Our target is holo-[acyl-carrier-protein] synthase, a bacterial enzyme that attaches the phosphopantetheine arm to acyl carrier protein. The site is formed mostly by helices and loops, with hydrophobic side chains lying among charged ones.

Here is the target: MIQGIGVDIVDIARMQQRIDAASGFRELVFSPAEITYCESKANKYESYAARFAAKEAFLKAVGIGIDFSIDLNQIEITNNKAGKPYFVYTKQVEALLLTHIGFVPDAQVSLSHSREQAIAFVLFNKN

And here is our starting point, a 76-residue helical minibinder: MTEEEKKMEPKLYKFVILLIELAIFEGTKEAVAKYRAALLRAKEKFEATDDPKKKAFYEKIFPKLFKFFDDELAKQ

The predicted pose of the binder on its target:
Amino acid sequence: MIQGIGVDIVDIARMQQRIDAASGFRELVFSPAEITYCESKANKYESYAARFAAKEAFLKAVGIGIDFSIDLNQIEITNNKAGKPYFVYTKQVEALLLTHIGFVPDAQVSLSHSREQAIAFVLFNKN
Amino acid sequence: MTEEEKKMEPKLYKFVILLIELAIFEGTKEAVAKYRAALLRAKEKFEATDDPKKKAFYEKIFPKLFKFFDDELAKQ
Repeated sequence: MIQGIGVDIVDIARMQQRIDAASGFRELVFSPAEITYCESKANKYESYAARFAAKEAFLKAVGIGIDFSIDLNQIEITNNKAGKPYFVYTKQVEALLLTHIGFVPDAQVSLSHSREQAIAFVLFNKN
Repeated sequence: MTEEEKKMEPKLYKFVILLIELAIFEGTKEAVAKYRAALLRAKEKFEATDDPKKKAFYEKIFPKLFKFFDDELAKQ
């Protein structure tokens, strides 16, 4: 049974501005694996924007906001061999989810984009 | 925060940088207020310590950490 839904839209040009500013934003938001993946892509800012949208959509779906106890770069999106995106939870993130909502969600994510925007949808259900 | 202060609470410093960057990324007064609220929740957790030296330290540094947010909101 679906317990939550989240959606987020991210402007790719705004993502480019924050990445190119070299302010530390990239390393605070994205895991090393995510950075490696995005930097390998011809449209790297699209990949960054989609992953950021996925993290925001995830937080919306579970109903928690940005908080000191949650490291955004530990909410990792990766792809299987077929290219399907999925979340990878660290033990830290699993513990936080148990504290905030009482379970570790079975979250699903879908990503899409235009030339200008990336969008992510997240659905989750309990166990 | 000074370099010495950053070394005492490096995760807090990084969190504040993240909040500032997210506020800039979203670019609205609502985002500034939202991320200020997140910093306030962190402040309450840090100041809940029983260690009086840490408590005095947090009381000193948090006004510095709020400066960006307070300045942006005061423009309204």

Every structure and binding outcome we discuss is computed, not measured. Mutations are always in the binder, and each candidate is built on, and compared with, the best design so far.

We begin with Phe46→Tyr, on the second helix, where the ring rests against the target's Phe68. We flag it as probably looser than the starting design. Tyrosine still meets Phe68, but the salt bridge from the binder's Arg41 to the target's Asp67 disappears. The hydroxyl may disturb local packing.

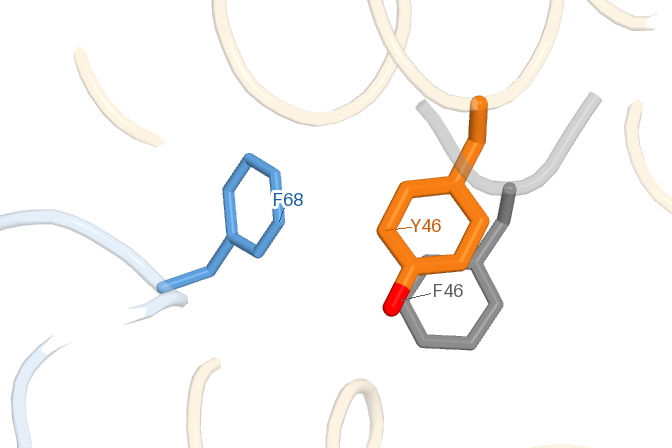
Phe46→Tyr beside the target's Phe68, with the old side chain gray, the new one orange and target residues blue. In every panel, a dashed line is a polar contact in that particular model; only those that persist from model to model count as bonds in the text.

Next is Phe69→Tyr, on the third helix, with no steady target contact. Predicted binding deteriorates. Tyrosine makes no steady contact either, so any effect is presumably indirect.

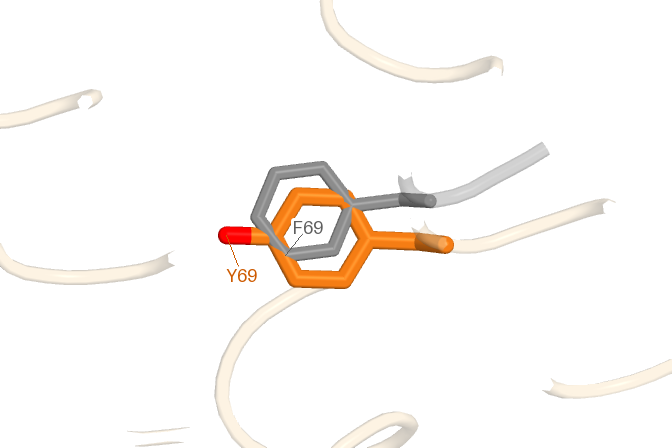
Phe69→Tyr, with no target residue near enough to draw.

Now take Phe25→Asp. This first-helix ring nestles among the target's Val10, Arg14, Met15, Arg18 and Phe52. With this mutation, predicted affinity falls. Aspartate forms a salt bridge with Arg14 but abandons the other four, suggesting that a charge pair cannot replace a filled pocket.

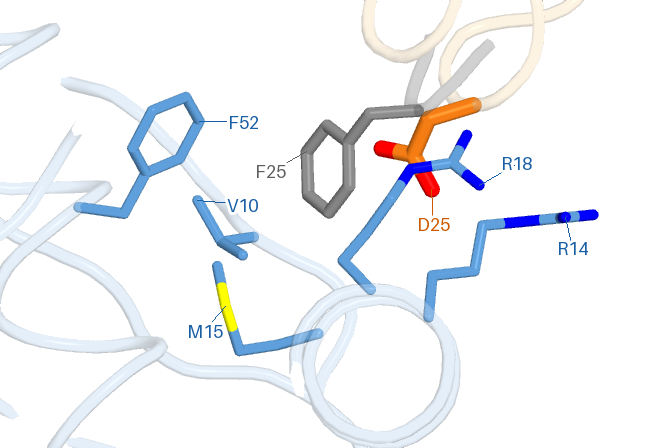
Phe25→Asp among the target's Val10, Arg14, Met15, Arg18 and Phe52.

The next candidate combines Ile17→Gln, Tyr35→Trp and Ala38→Phe. Ile17 lies against the target's Leu28, while Tyr35 rests on its Ile66 and Ala38 grazes it. We flag this set as probably much looser. Those contacts persist, but the binder's Lys11 and Leu18 lose the target's Phe68 and Leu28, respectively. The added bulk may shift the binder, though no single mutation can be blamed.

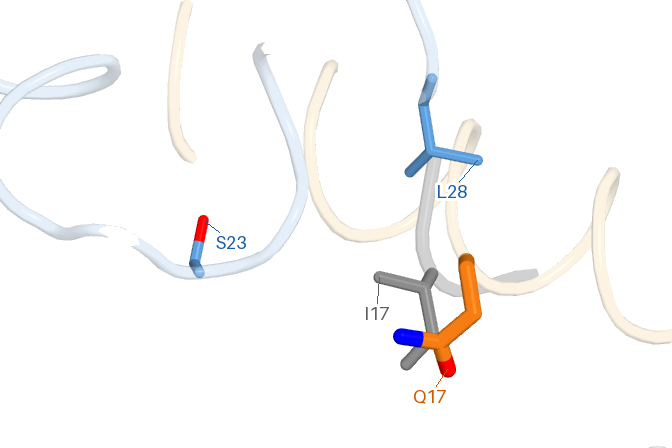
Ile17→Gln near the target's Ser23 and Leu28.

Then come Glu9→Lys, Glu21→Gln and Lys29→Glu. Only Glu21 steadily touches the target, forming a salt bridge with Arg18, hydrogen-bonding to Ser23 and lying against Phe25. Modelled binding improves, and all three carry forward into a new best design so far. Gln21 hydrogen-bonds to both Arg18 and Ser23, and the binder's Leu22 gains the target's Leu72. A neutral amide may suit this partly hydrophobic spot, but the other two mutations could also contribute.

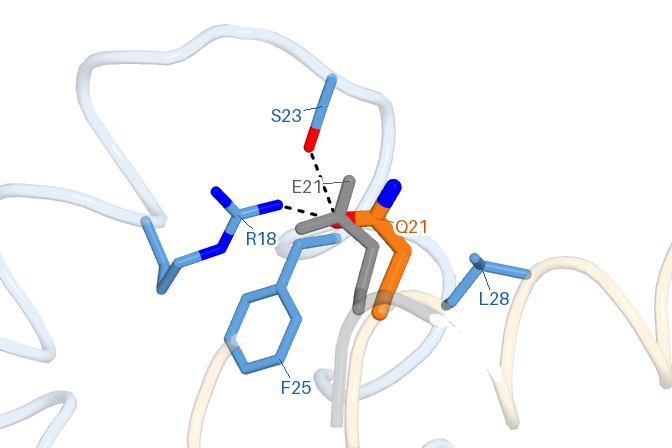
Glu21→Gln with the target's Arg18, Ser23, Phe25 and Leu28.

On that background we try Phe15→Tyr, Leu18→Met and Phe25→His. Phe15 covers the target's Asp67 and Phe68, Leu18 skims its Leu28, Val29 and Leu72, and the binder's Phe25 fills its pocket. With these, predicted affinity falls. Both new rings keep the old partners, and methionine reaches the target's Ile66 and Leu72. Perhaps more polar rings are costlier to bury.

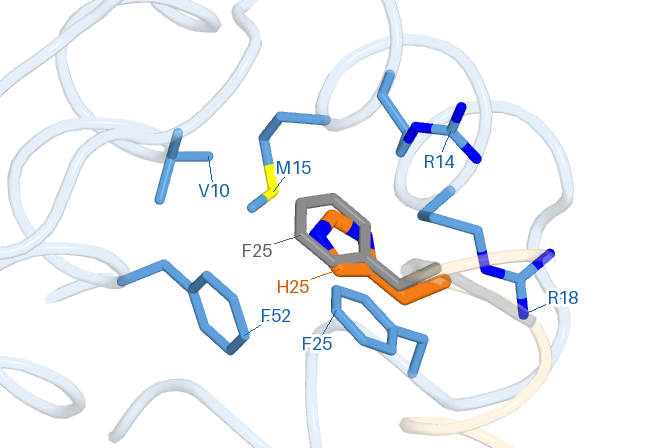
Phe25→His among the target's Val10, Arg14, Met15, Arg18, Phe25 and Phe52.

Glu47→Val changes a second-helix residue with no lasting target contact. We flag it as probably indistinguishable from the best design so far, and leave it behind. Valine also stays clear of the target, which likely explains the indifference.

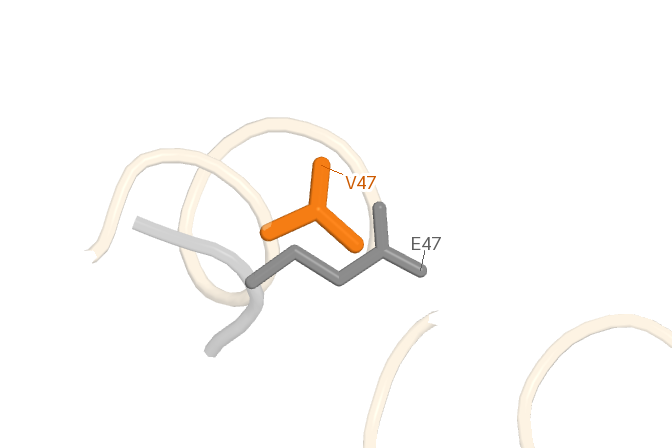
Glu47→Val, with no target residue within drawing range.

Consider Phe15→Val, Phe25→Tyr and Gly27→Ala. The rings occupy the target's Asp67–Phe68 loop and the pocket, while Gly27, in a binder loop, brushes the target's Arg14. Computed binding deteriorates sharply. Valine keeps Phe68 but loses Asp67, tyrosine loses the target's Phe25, and alanine still only brushes Arg14. Poorer packing at both aromatic positions is a plausible cause.

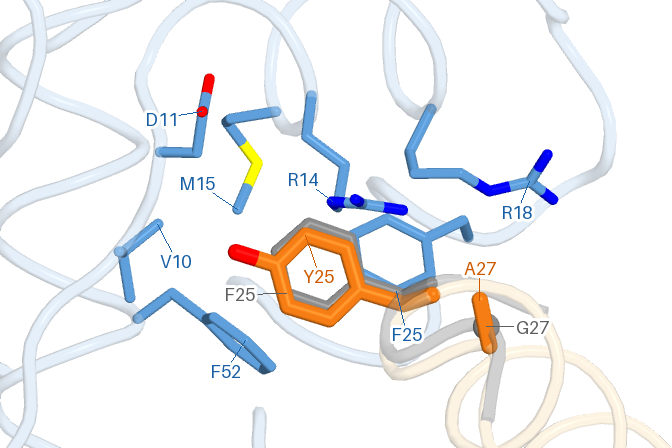
Phe25→Tyr and Gly27→Ala near the target's Val10, Asp11, Arg14, Met15, Arg18, Phe25 and Phe52.

Now we have Phe15→Leu, Leu22→Phe and Phe46→Met. Both original rings touch the target's Phe68, and Leu22 sits among its Phe52, Ile66 and Leu72. With these, predicted affinity falls steeply. No reliable binding arrangement emerges, so we can only speculate that Phe68 loses its aromatic partners or that position 22 becomes crowded.

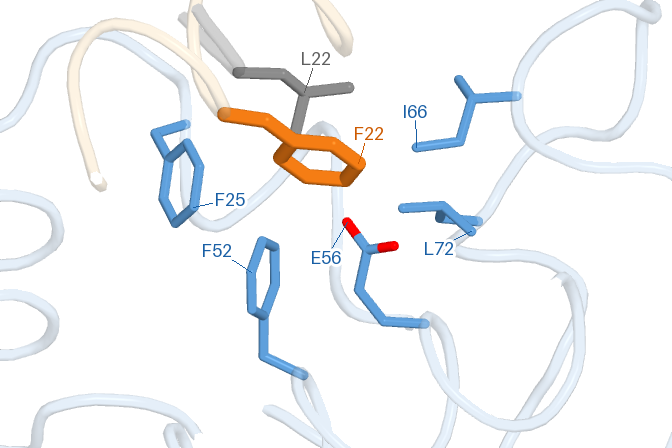
Leu22→Phe with the target's Phe25, Phe52, Glu56, Ile66 and Leu72.

Glu26→Arg alters a first-helix residue that only just reaches the target's Arg14. We flag it as probably no tighter or looser, and keep the glutamate. Arginine gains a salt bridge to the target's Asp8 and a hydrogen bond to its Ile9 backbone. The cost of desolvating and ordering a long side chain may cancel those gains.

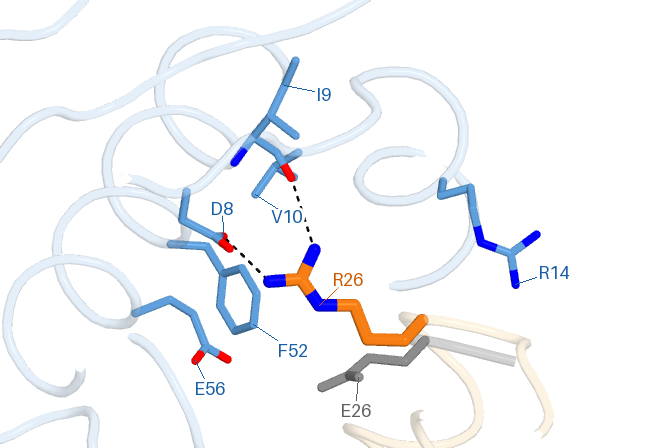
Glu26→Arg near the target's Asp8, Ile9, Val10, Arg14, Phe52 and Glu56.

Next, Leu18→Arg, Ile24→Leu and Phe25→Tyr arrive together. Leu18 lightly touches the target's Leu28, Val29 and Leu72, Ile24 leans on its Arg18, and the binder's Phe25 occupies the pocket. Predicted binding deteriorates greatly. The model cannot place this binder with confidence. A charge facing hydrophobic residues is one suspect, and a hydroxyl in the pocket is another.

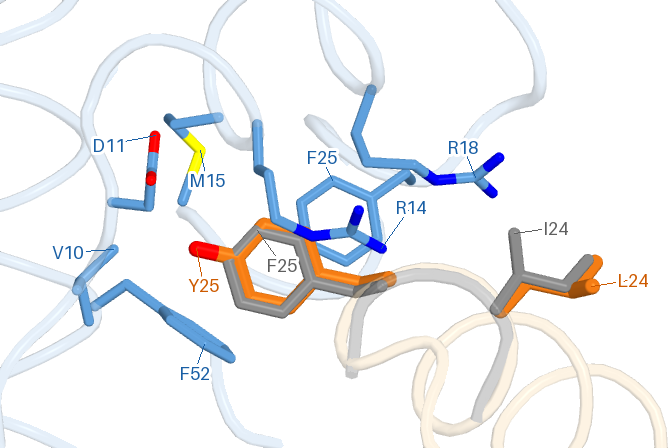
Phe25→Tyr and Ile24→Leu near the target's Val10, Asp11, Arg14, Met15, Arg18, Phe25 and Phe52.

Another candidate carries Ile17→Leu, Leu22→His and Lys45→Leu. Ile17 now only grazes the target's Leu28, Leu22 contacts its Phe52, Ile66 and Leu72, and Lys45 has no steady partner. With these, expected affinity drops a long way. There is no trustworthy complex to inspect. A polar ring may fit Leu22's hydrophobic surroundings poorly, though it is not tested alone.

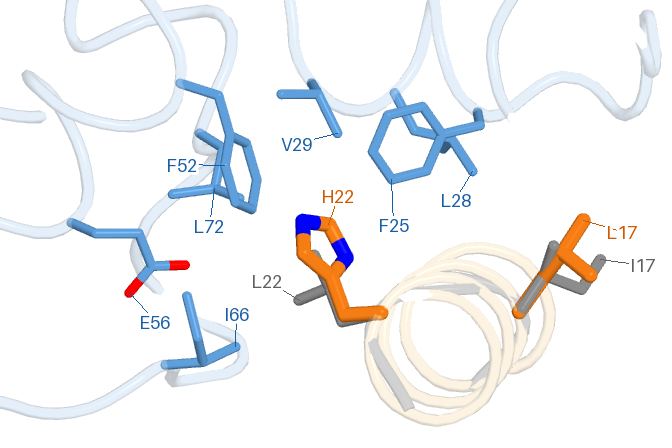
Leu22→His and Ile17→Leu, overlaid on the earlier design's pose, with the target's Phe25, Leu28, Val29, Phe52, Glu56, Ile66 and Leu72.

Leu22→Asp changes only that leucine among the target's Phe52, Ile66 and Leu72. We flag it as probably far looser. The binder finds no dependable placement. Burying a carboxylate among nonpolar side chains is expensive, and this position appears to be an anchor.

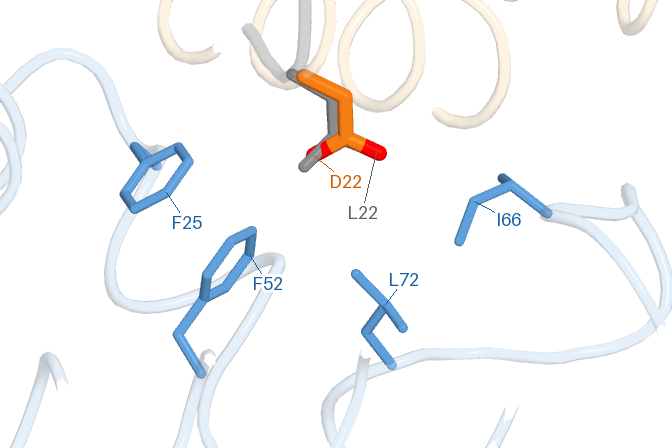
Leu22→Asp, overlaid on the earlier design's pose, with the target's Phe25, Phe52, Ile66 and Leu72.

Leu19→Phe enlarges a first-helix residue that just brushes the target's Ile66. Modelled binding deteriorates. The ring reaches Ile66, Asp67 and Phe68, but the binder's Tyr35 loses Ile66 and its Lys11 loses Phe68. The newcomer seems to displace existing packing.

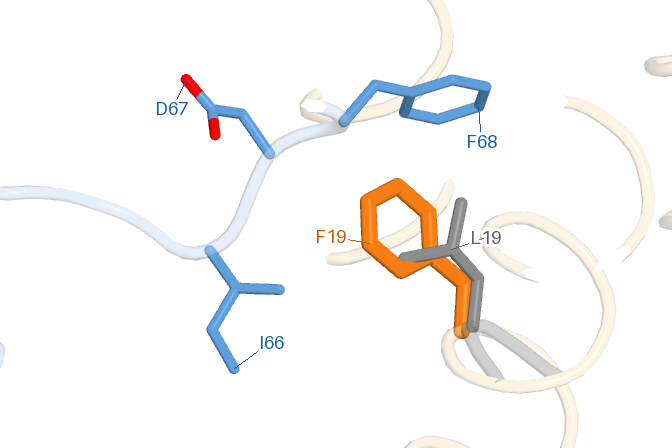
Leu19→Phe against the target's Ile66, Asp67 and Phe68.

Glu59→Lys reverses a charge on the third helix, with no steady target contact. With it, predicted affinity stays about where it was, and we do not adopt it. Lysine finds no partner either, so the charge here probably matters little.

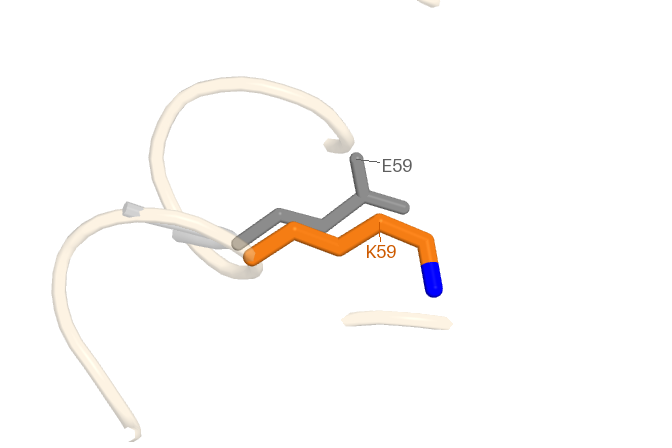
Glu59→Lys, with no target residue close enough to show.

Now take Leu19→Met, Gln21→Asp and Leu22→Val. Leu19 skims the target's Ile66, Gln21 hydrogen-bonds to its Arg18 and Ser23, and Leu22 spans its Phe52, Ile66 and Leu72. We flag the combination as probably much looser. Methionine settles against Ile66, aspartate forms a salt bridge with Arg18 but loses Ser23, and valine retains only Phe52. The two shortened side chains may lack the necessary reach.

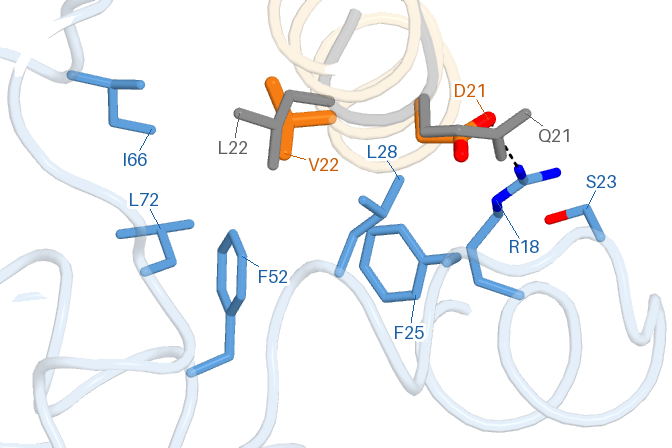
Gln21→Asp and Leu22→Val with the target's Arg18, Ser23, Phe25, Leu28, Phe52, Ile66 and Leu72.

Gln21→Ile replaces the amide that bonds to the target's Arg18 and Ser23 and lies on its Phe25. Computed binding deteriorates markedly. Isoleucine keeps that packing but makes neither hydrogen bond, and the binder's Ile24 loses the target's Arg18. Hydrophobic contact alone appears insufficient here.

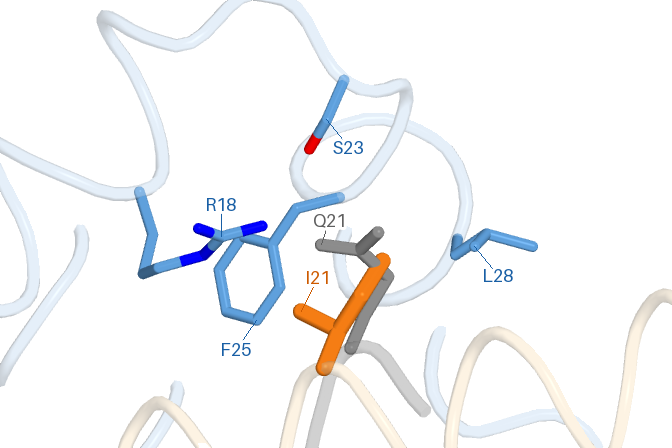
Gln21→Ile with the target's Arg18, Ser23, Phe25 and Leu28.

Then there is Ile17→Arg, at the first-helix position that grazes the target's Leu28. With it, predicted affinity rises, and we keep it. Arginine touches Leu28 just as lightly, so contacts do not explain the gain. It may simply suit a position at the edge of the interface.

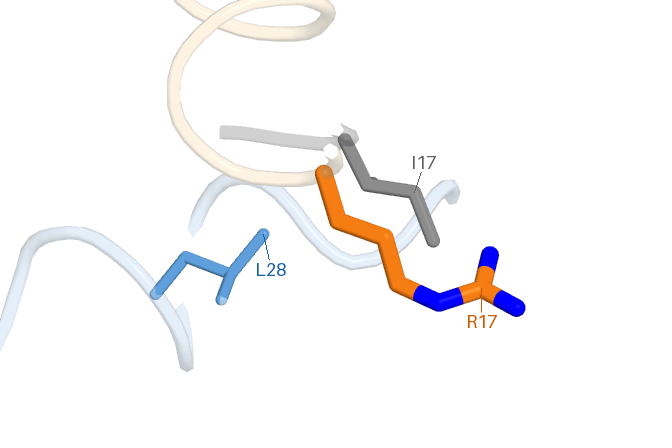
Ile17→Arg beside the target's Leu28.

That candidate is the best overall. It carries Glu9→Lys, Ile17→Arg, Glu21→Gln and Lys29→Glu, has a confidently modelled interface, and is predicted to bind far better than the start.

Here is its sequence: MTEEEKKMKPKLYKFVRLLIQLAIFEGTEEAVAKYRAALLRAKEKFEATDDPKKKAFYEKIFPKLFKFFDDELAKQ

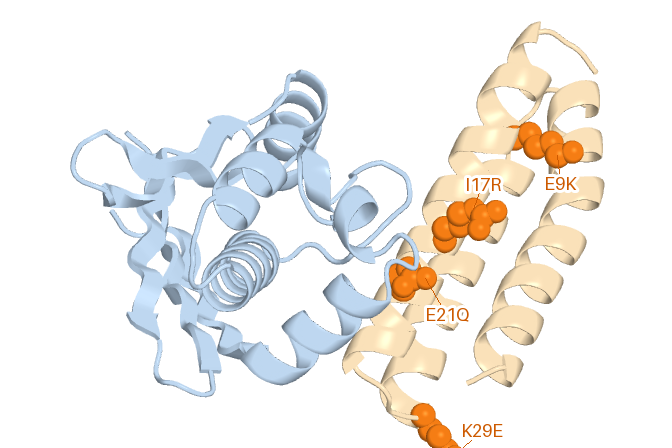
The whole final complex, with the target pale blue, the binder pale orange and side chains that differ from the start as orange spheres.

So what does this target want? The predictions favor a first helix with two hydrophobic anchors: leucine at 22, against the target's Phe52, Ile66 and Leu72, and phenylalanine at 25, in the pocket around its Arg14, Met15 and Arg18. Position 21 is best served by a side chain that hydrogen-bonds to both Arg18 and Ser23, as glutamine does. The binder's Phe15 and Phe46 cover the target's Phe68, its Tyr35 rests on Ile66, and arginine is preferred to isoleucine at 17.

The predictions argue against acidic residues at either anchor, a purely hydrophobic residue at 21, a bulky ring at 19, and hydroxyls added to the binder's Phe46 or Phe69. Nor do they reward salt bridges for their own sake, since an extra one brings no clear gain at 26 and does not make up for lost packing at 25.